The target is a ubiquitin-like domain-containing protein from flowering plants (Mesangiospermae).

Target sequence: MADSDGVDNNSALPTGSLSPPNTIKIHIKFSGRTIPLTIPPDSTVRIVKSLLQPLTNVLIRGQKLIFKGKVLIDAMNLDQLKILDGAKIMLIASEGLHQGG

Starting nanobody, numbered sequentially like the target: DVQLVESGGGLVNPGGSLRLSCAASGRDLSGYPMGWFRQAPGKEREFVVAILLPRVTLDAVSLEGRFTISRDNAKNTVYLQINSLRPEDTAVYYCASTRSGGPFGDEYMDRIDYWGQGTLVTVSS

The predicted pose of the binder on its target:
Amino acid sequence: MADSDGVDNNSALPTGSLSPPNTIKIHIKFSGRTIPLTIPPDSTVRIVKSLLQPLTNVLIRGQKLIFKGKVLIDAMNLDQLKILDGAKIMLIASEGLHQGG
Amino acid sequence: DVQLVESGGGLVNPGGSLRLSCAASGRDLSGYPMGWFRQAPGKEREFVVAILLPRVTLDAVSLEGRFTISRDNAKNTVYLQINSLRPEDTAVYYCASTRSGGPFGDEYMDRIDYWGQGTLVTVSS
Repeated sequence: MADSDGVDNNSALPTGSLSPPNTIKIHIKFSGRTIPLTIPPDSTVRIVKSLLQPLTNVLIRGQKLIFKGKVLIDAMNLDQLKILDGAKIMLIASEGLHQGG
Repeated sequence: DVQLVESGGGLVNPGGSLRLSCAASGRDLSGYPMGWFRQAPGKEREFVVAILLPRVTLDAVSLEGRFTISRDNAKNTVYLQINSLRPEDTAVYYCASTRSGGPFGDEYMDRIDYWGQGTLVTVSS
């Protein structure tokens, strides 16, 4: 895949995410901020939580991810949950389960 | 003894594209997060984009996906592709890396272990 095949000089016509092949961009909402991750769609919810732990200082077991009003199950893949490019996912931290601080 | 050296900066026209490189030496950084920050004249250094794992990246929301990071592990090098350049993208661009797998973002700059010297991108108005 060519490194330069995105929409680069015509910003009036964005084509959505310019993610690498076979990935999606998801937007994790946490404490008033947005964490935009580009990740393979066959990634598990558990993997997403593990990436979020150093980004949020919330232990994995203290993370609750919510998509379209449903709590996501750790063992399921993003594609199984019909989480598509551009999806917005809420992160709720359980009290007392923050990493070290 | 880890060194990060950016290159590829220069003068570009609005709407154009530019590709920056960051060559790492002194240590193989292929297993560690790497990313890009920038500092416009008179402004604080701000986060642009990072690669956290193979095919996993983290973007600054305000940049609307115009900035793409890629990595060539054989060359111990990361790249920053900047598309649809605007005058407000004029800044010194810095490569950064952390050994801890820790967070990248504006709030976490003090956790960055290695910084490059920067390369200047000027977008003409």

All structures here are computed, and the effect of each sequence change is inferred from those predictions rather than measured.

## Variant 1

The binder takes aspartate in place of Tyr32 in CDR1, and glutamate in place of both Asp106 and Arg111 in CDR3. Of these, only Arg111 reaches the target, grazing its Asn57.

Together they yield a binder predicted to grip more firmly than the starting design, and it becomes the parent. None of the new residues makes a lasting contact, but the pose shifts, and binder Glu64 gains a salt bridge to target Lys25 and a hydrogen bond to His27. Added negative charge may suit a surface bearing Lys25 and Arg33, though no single substitution can be credited.

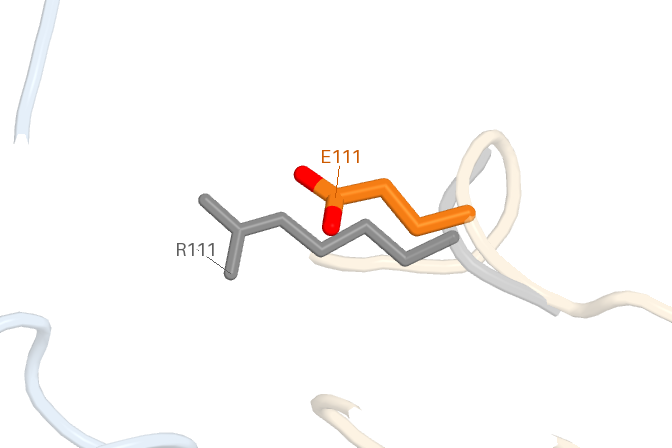
Glutamate in place of Arg111, with the old binder superposed on the new pose, the old side chain gray and the new orange; no target residue (blue in close-ups) is near enough to draw. Here and below, any dashes link polar atoms that lie close in one sampled model; the discussion ignores those that don't recur across predictions.

## Variant 2

Alanine goes in place of the binder's Pro54 in CDR2, and leucine in place of Gly105 in CDR3. Neither original residue has a steady partner on the target.

In this model, the pair appears to leave the binder far worse at binding. Leu105 settles against target Leu55, but binder Arg55, Asp59 and Glu64 lose contacts, including Glu64's salt bridge. The proline may have been holding CDR2 in shape.

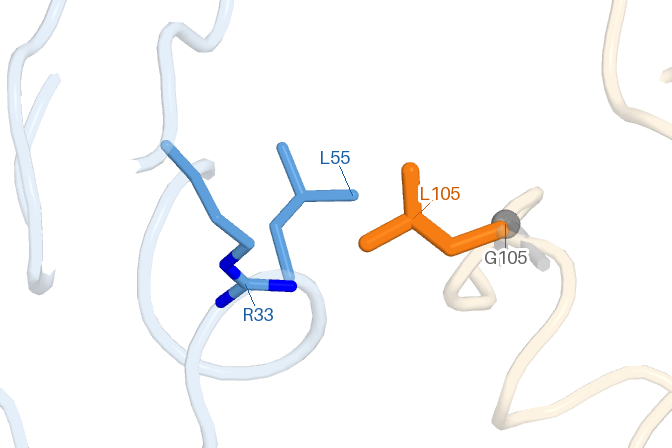
Leucine in place of Gly105, with target Arg33 and Leu55.

## Variant 3

Here CDR3 has glycine in place of Pro103, which rests on Pro54 of the target's helix, and leucine in place of the noncontacting Gly105.

Predicted binding improves, tentatively, and this becomes the parent. The pose shifts, with Gly103 brushing target Pro54 and Leu105 brushing Ile35 and Leu55. Binder Leu58 picks up target Ile35, and Glu111 hydrogen-bonds to target Asn57, while a few other contacts lapse. Glycine may free the loop to accommodate the leucine. Since Leu105 also appears in variant 2, its value seems to depend on the accompanying substitution.

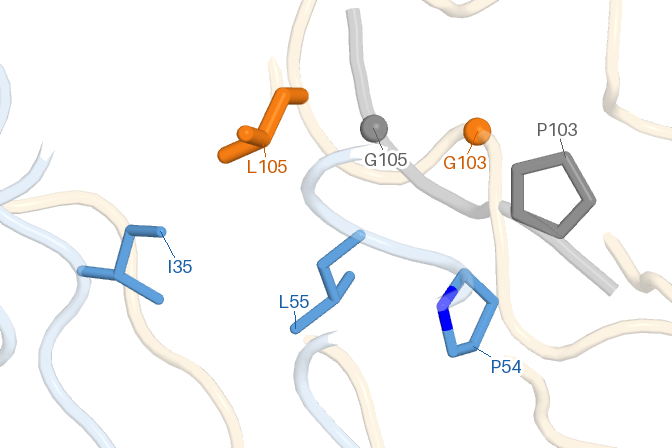
Leucine in place of Gly105 and glycine in place of Pro103, with target Ile35, Pro54 and Leu55.

## Variant 4

The sole substitution is proline in place of Glu107, a CDR3 residue that forms a salt bridge with target Arg33.

Once proline is introduced, the nanobody is predicted to become a tighter binder, and this is the new parent. Pro107 makes no steady contact, but its neighbors do. Leu105 seats against target Leu55, Glu106 makes a backbone hydrogen bond with Arg33, and Tyr108 lies against Asn57, although binder Leu58 lets go of Ile35. Proline restricts the backbone, and a better-shaped loop is probably worth more than an exposed salt bridge.

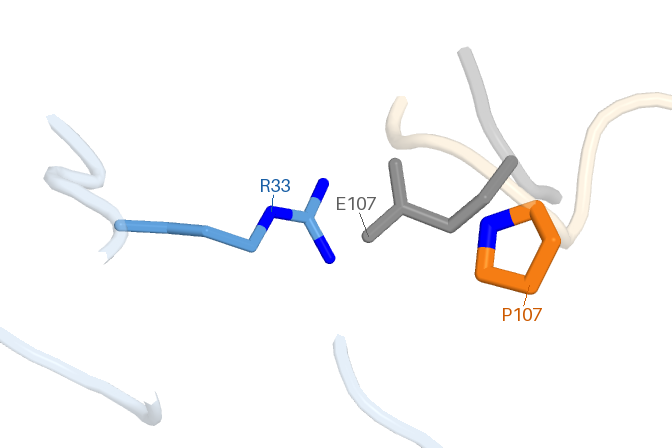
Proline in place of Glu107, with target Arg33.

## Variant 5

Tryptophan goes in place of both Thr57 and Leu105. In CDR2, Thr57 pairs its backbone with target Thr38 on a strand, while Leu105 lies against target Ile35 and Leu55.

The resulting binder is expected to grip far less firmly than the parent. Trp57 keeps the pairing and reaches target Pro20, and Trp105 contacts Phe30, Arg33 and Ile35. But the pose shifts, breaking binder Asp59's backbone bond to target Pro36 and pulling Phe104 off target Leu55. The large rings seem to gain contacts at the expense of the existing fit.

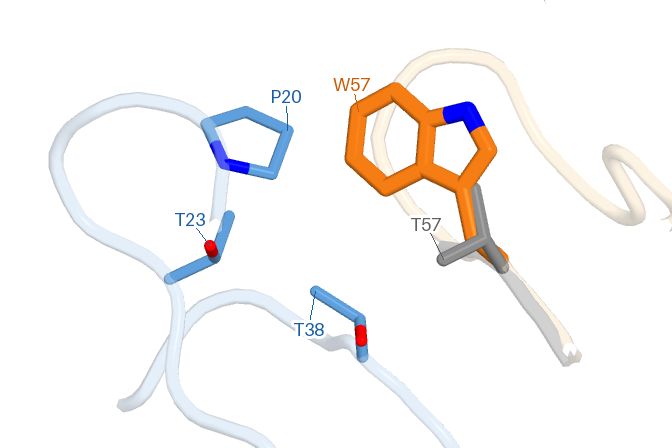
Tryptophan in place of Thr57, with target Pro20, Thr23 and Thr38.

## Variant 6

This variant has isoleucine in place of Arg55, asparagine in place of Gly101 and tryptophan in place of Leu105. In CDR2, Arg55 hydrogen-bonds to the target's loop backbone at Pro21 and Asn22 and leans on Pro40. Gly101 skims the target helix, and Leu105 covers Ile35 and Leu55.

The modelled binder appears much worse at binding, with no reliable placement on the target. Isoleucine cannot donate arginine's side-chain hydrogen bonds, though either CDR3 substitution could also contribute.

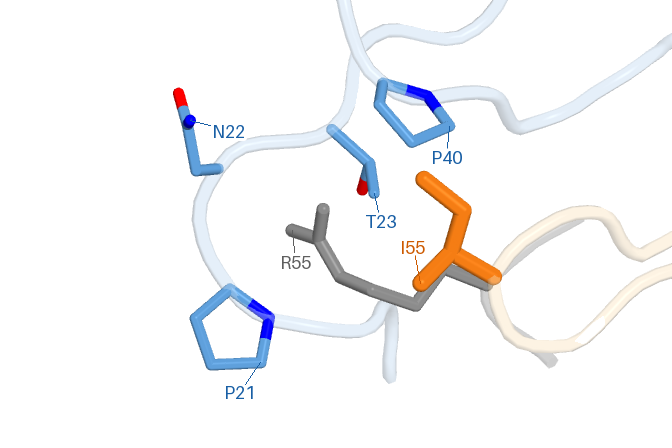
Isoleucine in place of Arg55, superposed on the parent's pose, with target Pro21, Asn22, Thr23 and Pro40.

## Variant 7

Asparagine goes in place of Leu58, alanine in place of Ser100 and threonine in place of Gly101. Leu58 in CDR2 sits against target Pro36, Leu37 and Leu55, between strand and helix. The other two only graze the helix.

Predicted binding falls sharply, and the complex becomes uncertain. A polar amide in that hydrophobic groove is a plausible cause, though it is not tested alone.

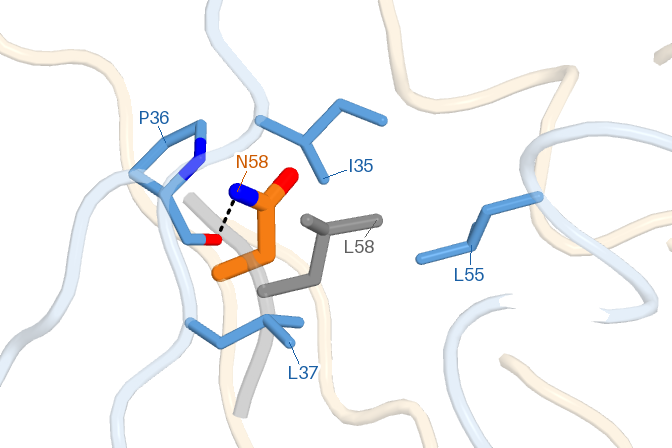
Asparagine in place of Leu58, with target Ile35, Pro36, Leu37 and Leu55.

## Variant 8

The binder gets phenylalanine in place of Leu58, proline in place of Leu105 and lysine in place of Tyr108. Both leucines contact target Leu55 and the nearby strand. Tyr108 lies against target Thr56 and Asn57, hydrogen-bonding to the Thr56 backbone.

With these in, the nanobody is predicted to be a much weaker binder, and no convincing pose emerges. Phenylalanine may be too bulky for the groove, while proline and lysine probably fit their surfaces less well.

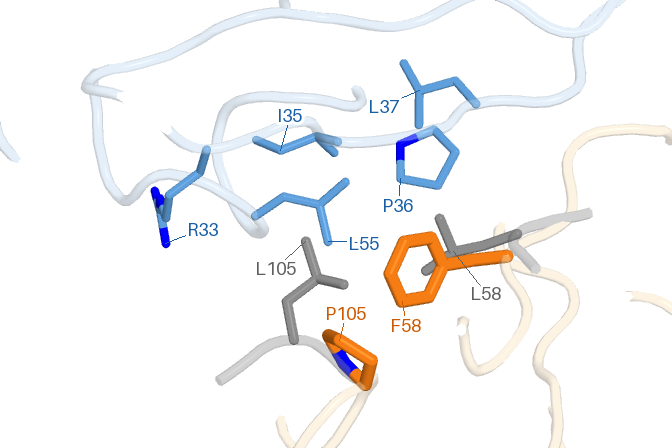
Phenylalanine in place of Leu58 and proline in place of Leu105, with target Arg33, Ile35, Pro36, Leu37 and Leu55.

## Variant 9

Tyrosine goes in place of Gly102, a CDR3 residue in light contact with target Pro54.

This alone yields a binder predicted to grip far less firmly, with no dependable pose. Either there is no room for a ring beside the helix, or the loop needs a backbone conformation that favors glycine.

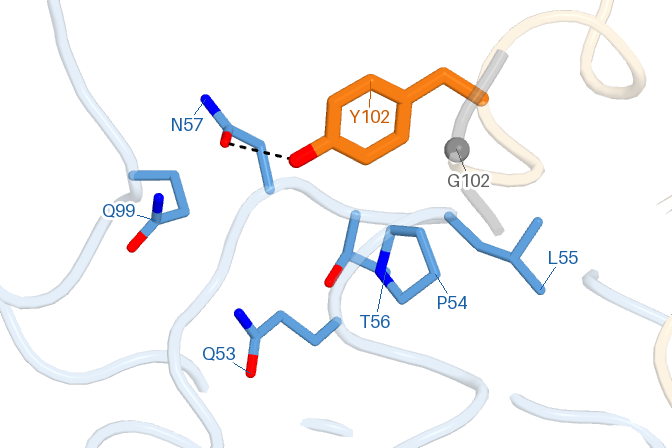
Tyrosine in place of Gly102, with target Gln53, Pro54, Leu55, Thr56, Asn57 and Gln99.

## Variant 10

Tryptophan goes in place of Gly102, beside target Pro54, and glutamate in place of Leu105, which covers target Ile35 and Leu55.

In the model, these leave the binder far worse at binding and without a well-defined position. Tryptophan probably meets the same obstacle as tyrosine, and glutamate would put a charge against hydrophobic side chains.

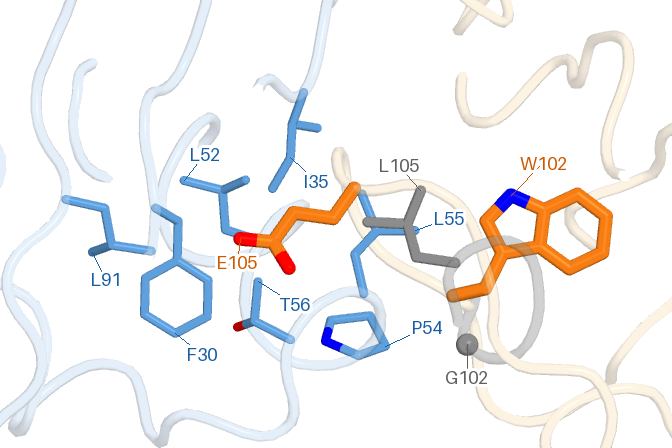
Glutamate in place of Leu105 and tryptophan in place of Gly102, superposed on the parent's pose, with target Phe30, Ile35, Leu52, Pro54, Leu55, Thr56 and Leu91.

## Variant 11

CDR3 takes glutamine in place of both Gly103 and Glu106, and arginine in place of Tyr108. The originals respectively graze target Pro54, make a backbone hydrogen bond with Arg33, and rest on Thr56 and Asn57.

Computed binding is greatly reduced. None of the replacements holds a contact, and binder Phe104 and Glu111 lose target Leu55 and Asn57. Much of the loop seems to disengage, perhaps through altered shape or added positive charge near target Arg33.

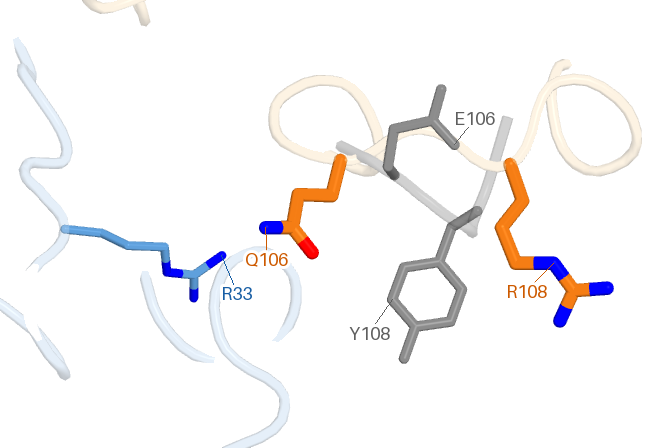
Arginine in place of Tyr108 and glutamine in place of Glu106, with the old binder superposed on the new pose and target Arg33 drawn.

## Variant 12

Tyrosine goes in place of both Arg55 and Glu111, and phenylalanine in place of Val56. Arg55 bonds to the target's Pro21 and Asn22 backbone, Val56 contacts Ile39, and Glu111 hydrogen-bonds to Asn57.

Once these are introduced, the predicted result is a far weaker binder that cannot be placed reliably. The rings may crowd CDR2 while sacrificing hydrogen bonds in both loops.

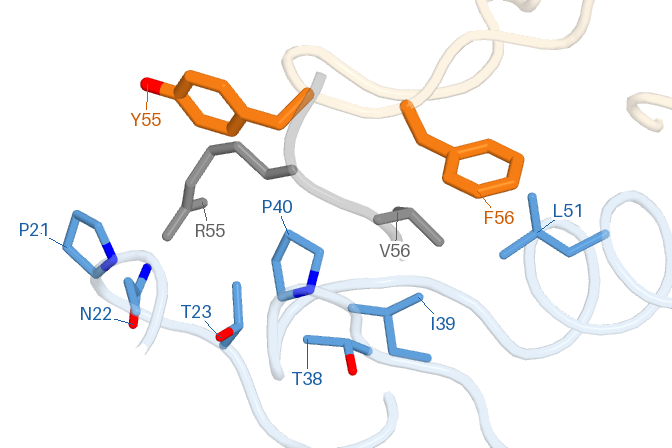
Tyrosine in place of Arg55 and phenylalanine in place of Val56, with target Pro21, Asn22, Thr23, Thr38, Ile39, Pro40 and Leu51.

## Variant 13

Here histidine goes in place of Thr57, tyrosine in place of Leu58 and valine in place of Leu105. Thr57 pairs with the target strand at Thr38, and the leucines bridge that strand and target Leu55.

The combination is expected to grip much less firmly than the parent, and its pose is unresolved. Like phenylalanine, tyrosine may overfill the groove, while valine may fall short of leucine's reach.

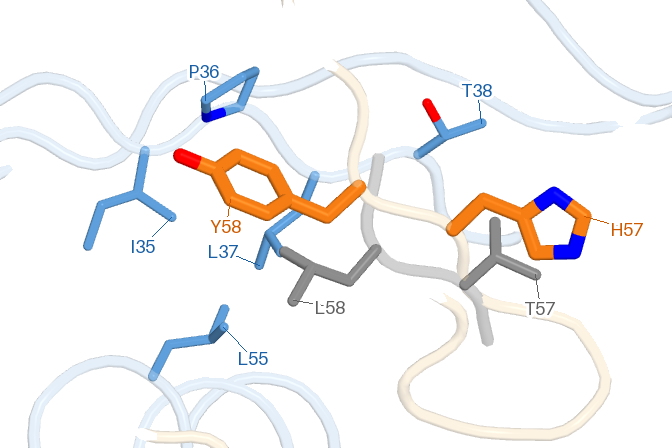
Tyrosine in place of Leu58 and histidine in place of Thr57, with target Ile35, Pro36, Leu37, Thr38 and Leu55.

## Variant 14

CDR3 has threonine in place of Gly101, proline in place of Leu105 and glutamine in place of Glu111. The originals respectively skim the target helix, cover Ile35 and Leu55, and hydrogen-bond to Asn57.

The modelled binder appears far worse at binding. Thr101 grazes target Pro54, Pro105 keeps Leu55 but loses Ile35, and Gln111 holds nothing. Binder Phe104, Glu106 and Tyr108 also shed contacts, suggesting a distorted loop.

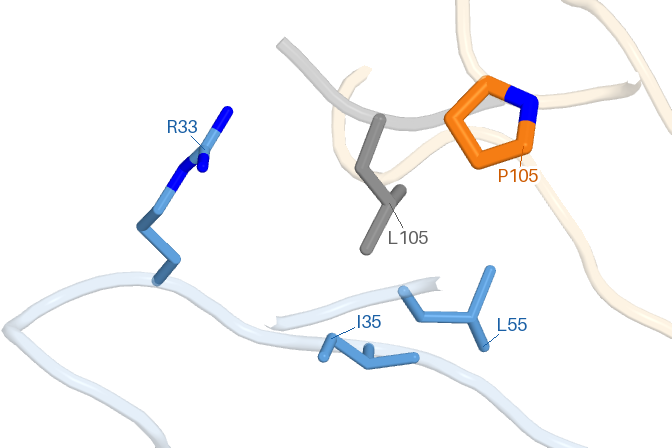
Proline in place of Leu105, with target Arg33, Ile35 and Leu55.

## Variant 15

Valine goes in place of Leu53, arginine in place of Ser100 and lysine in place of Gly101. Leu53 in CDR2 rests on target Leu51, and the others brush the same helix around Pro54.

Predicted binding drops steeply. The pose shifts, Val53 only just reaches Leu51, and neither basic residue finds a steady partner. Binder Leu52 and Phe104 also leave the helix, whose hydrophobic face probably suits long charged side chains poorly.

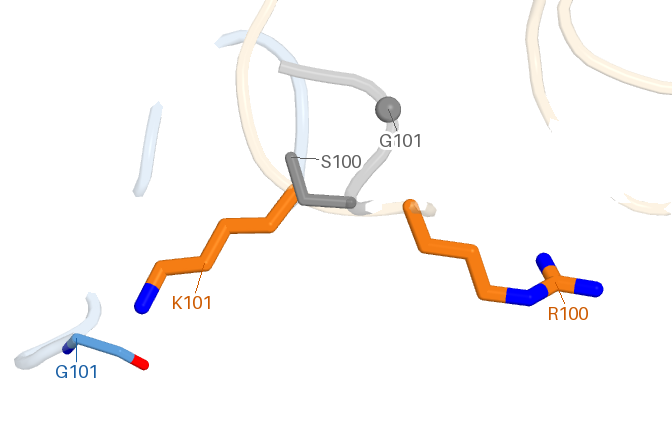
Lysine in place of Gly101 and arginine in place of Ser100, with the old binder superposed on the new pose and the target's own Gly101 drawn.

## Variant 16

Methionine goes in place of Arg55, which bonds to the target's Pro21 and Asn22 backbone, and aspartate in place of Leu105, which covers target Ile35 and Leu55.

With both introduced, the nanobody is predicted to be a much weaker binder, with no trustworthy pose. Methionine lacks arginine's hydrogen-bond donors and aspartate is a poor match for a hydrophobic patch, so either could be responsible.

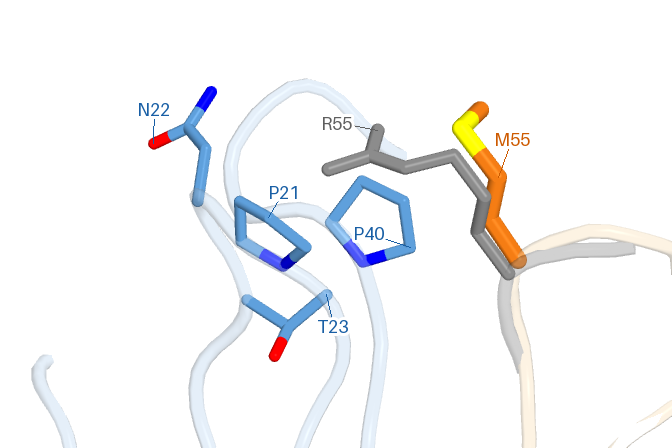
Methionine in place of Arg55, superposed on the parent's pose, with target Pro21, Asn22, Thr23 and Pro40.

## What this target wants

The best design is variant 4, which carries Asp32, Gly103, Leu105, Glu106, Pro107 and Glu111. It is predicted to bind far better than the starting nanobody, through a confidently modelled interface.

Final sequence: DVQLVESGGGLVNPGGSLRLSCAASGRDLSGDPMGWFRQAPGKEREFVVAILLPRVTLDAVSLEGRFTISRDNAKNTVYLQINSLRPEDTAVYYCASTRSGGGFLEPYMDEIDYWGQGTLVTVSS

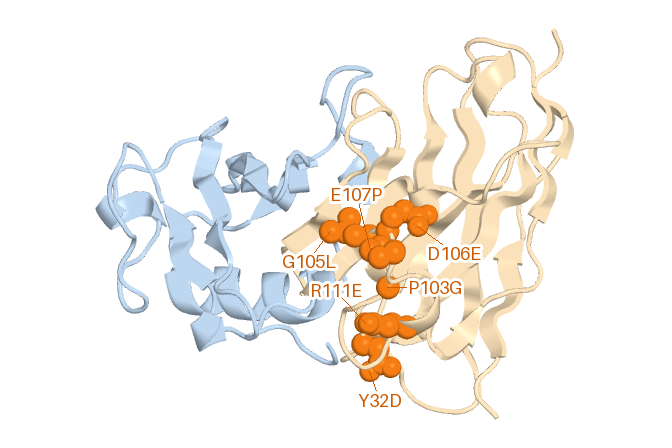
The final complex, with the target pale blue, the binder pale orange and side chains that differ from the start as orange spheres.

The predictions favor a CDR2 that runs along the target's strand, with Thr57 and Asp59 pairing backbone to backbone with target Thr38 and Pro36. Around this, binder Arg55 donates hydrogen bonds to the Pro21–Asn22 loop, Asp59 offers an acid to Lys25, and Val56 and Val61 lie against the strand.

The hydrophobic surface between strand and helix appears to want closely fitting nonpolar residues. Binder Leu52 and Leu53 cover target Leu51, while Leu58, Phe104 and Leu105 converge on target Leu55. In CDR3, the predictions favor small residues at 100 to 103, proline at 107, and tyrosine at 108 and glutamate at 111 near target Asn57.

They argue against a bulky residue at binder position 102 and, less directly because these substitutions come in combination, against aromatic or polar residues at 58, charged or oversized ones at 105, losing Arg55, and adding positive charge to CDR3. Preserving the strand pairing and the shape of CDR3 seems to matter more than adding contacts.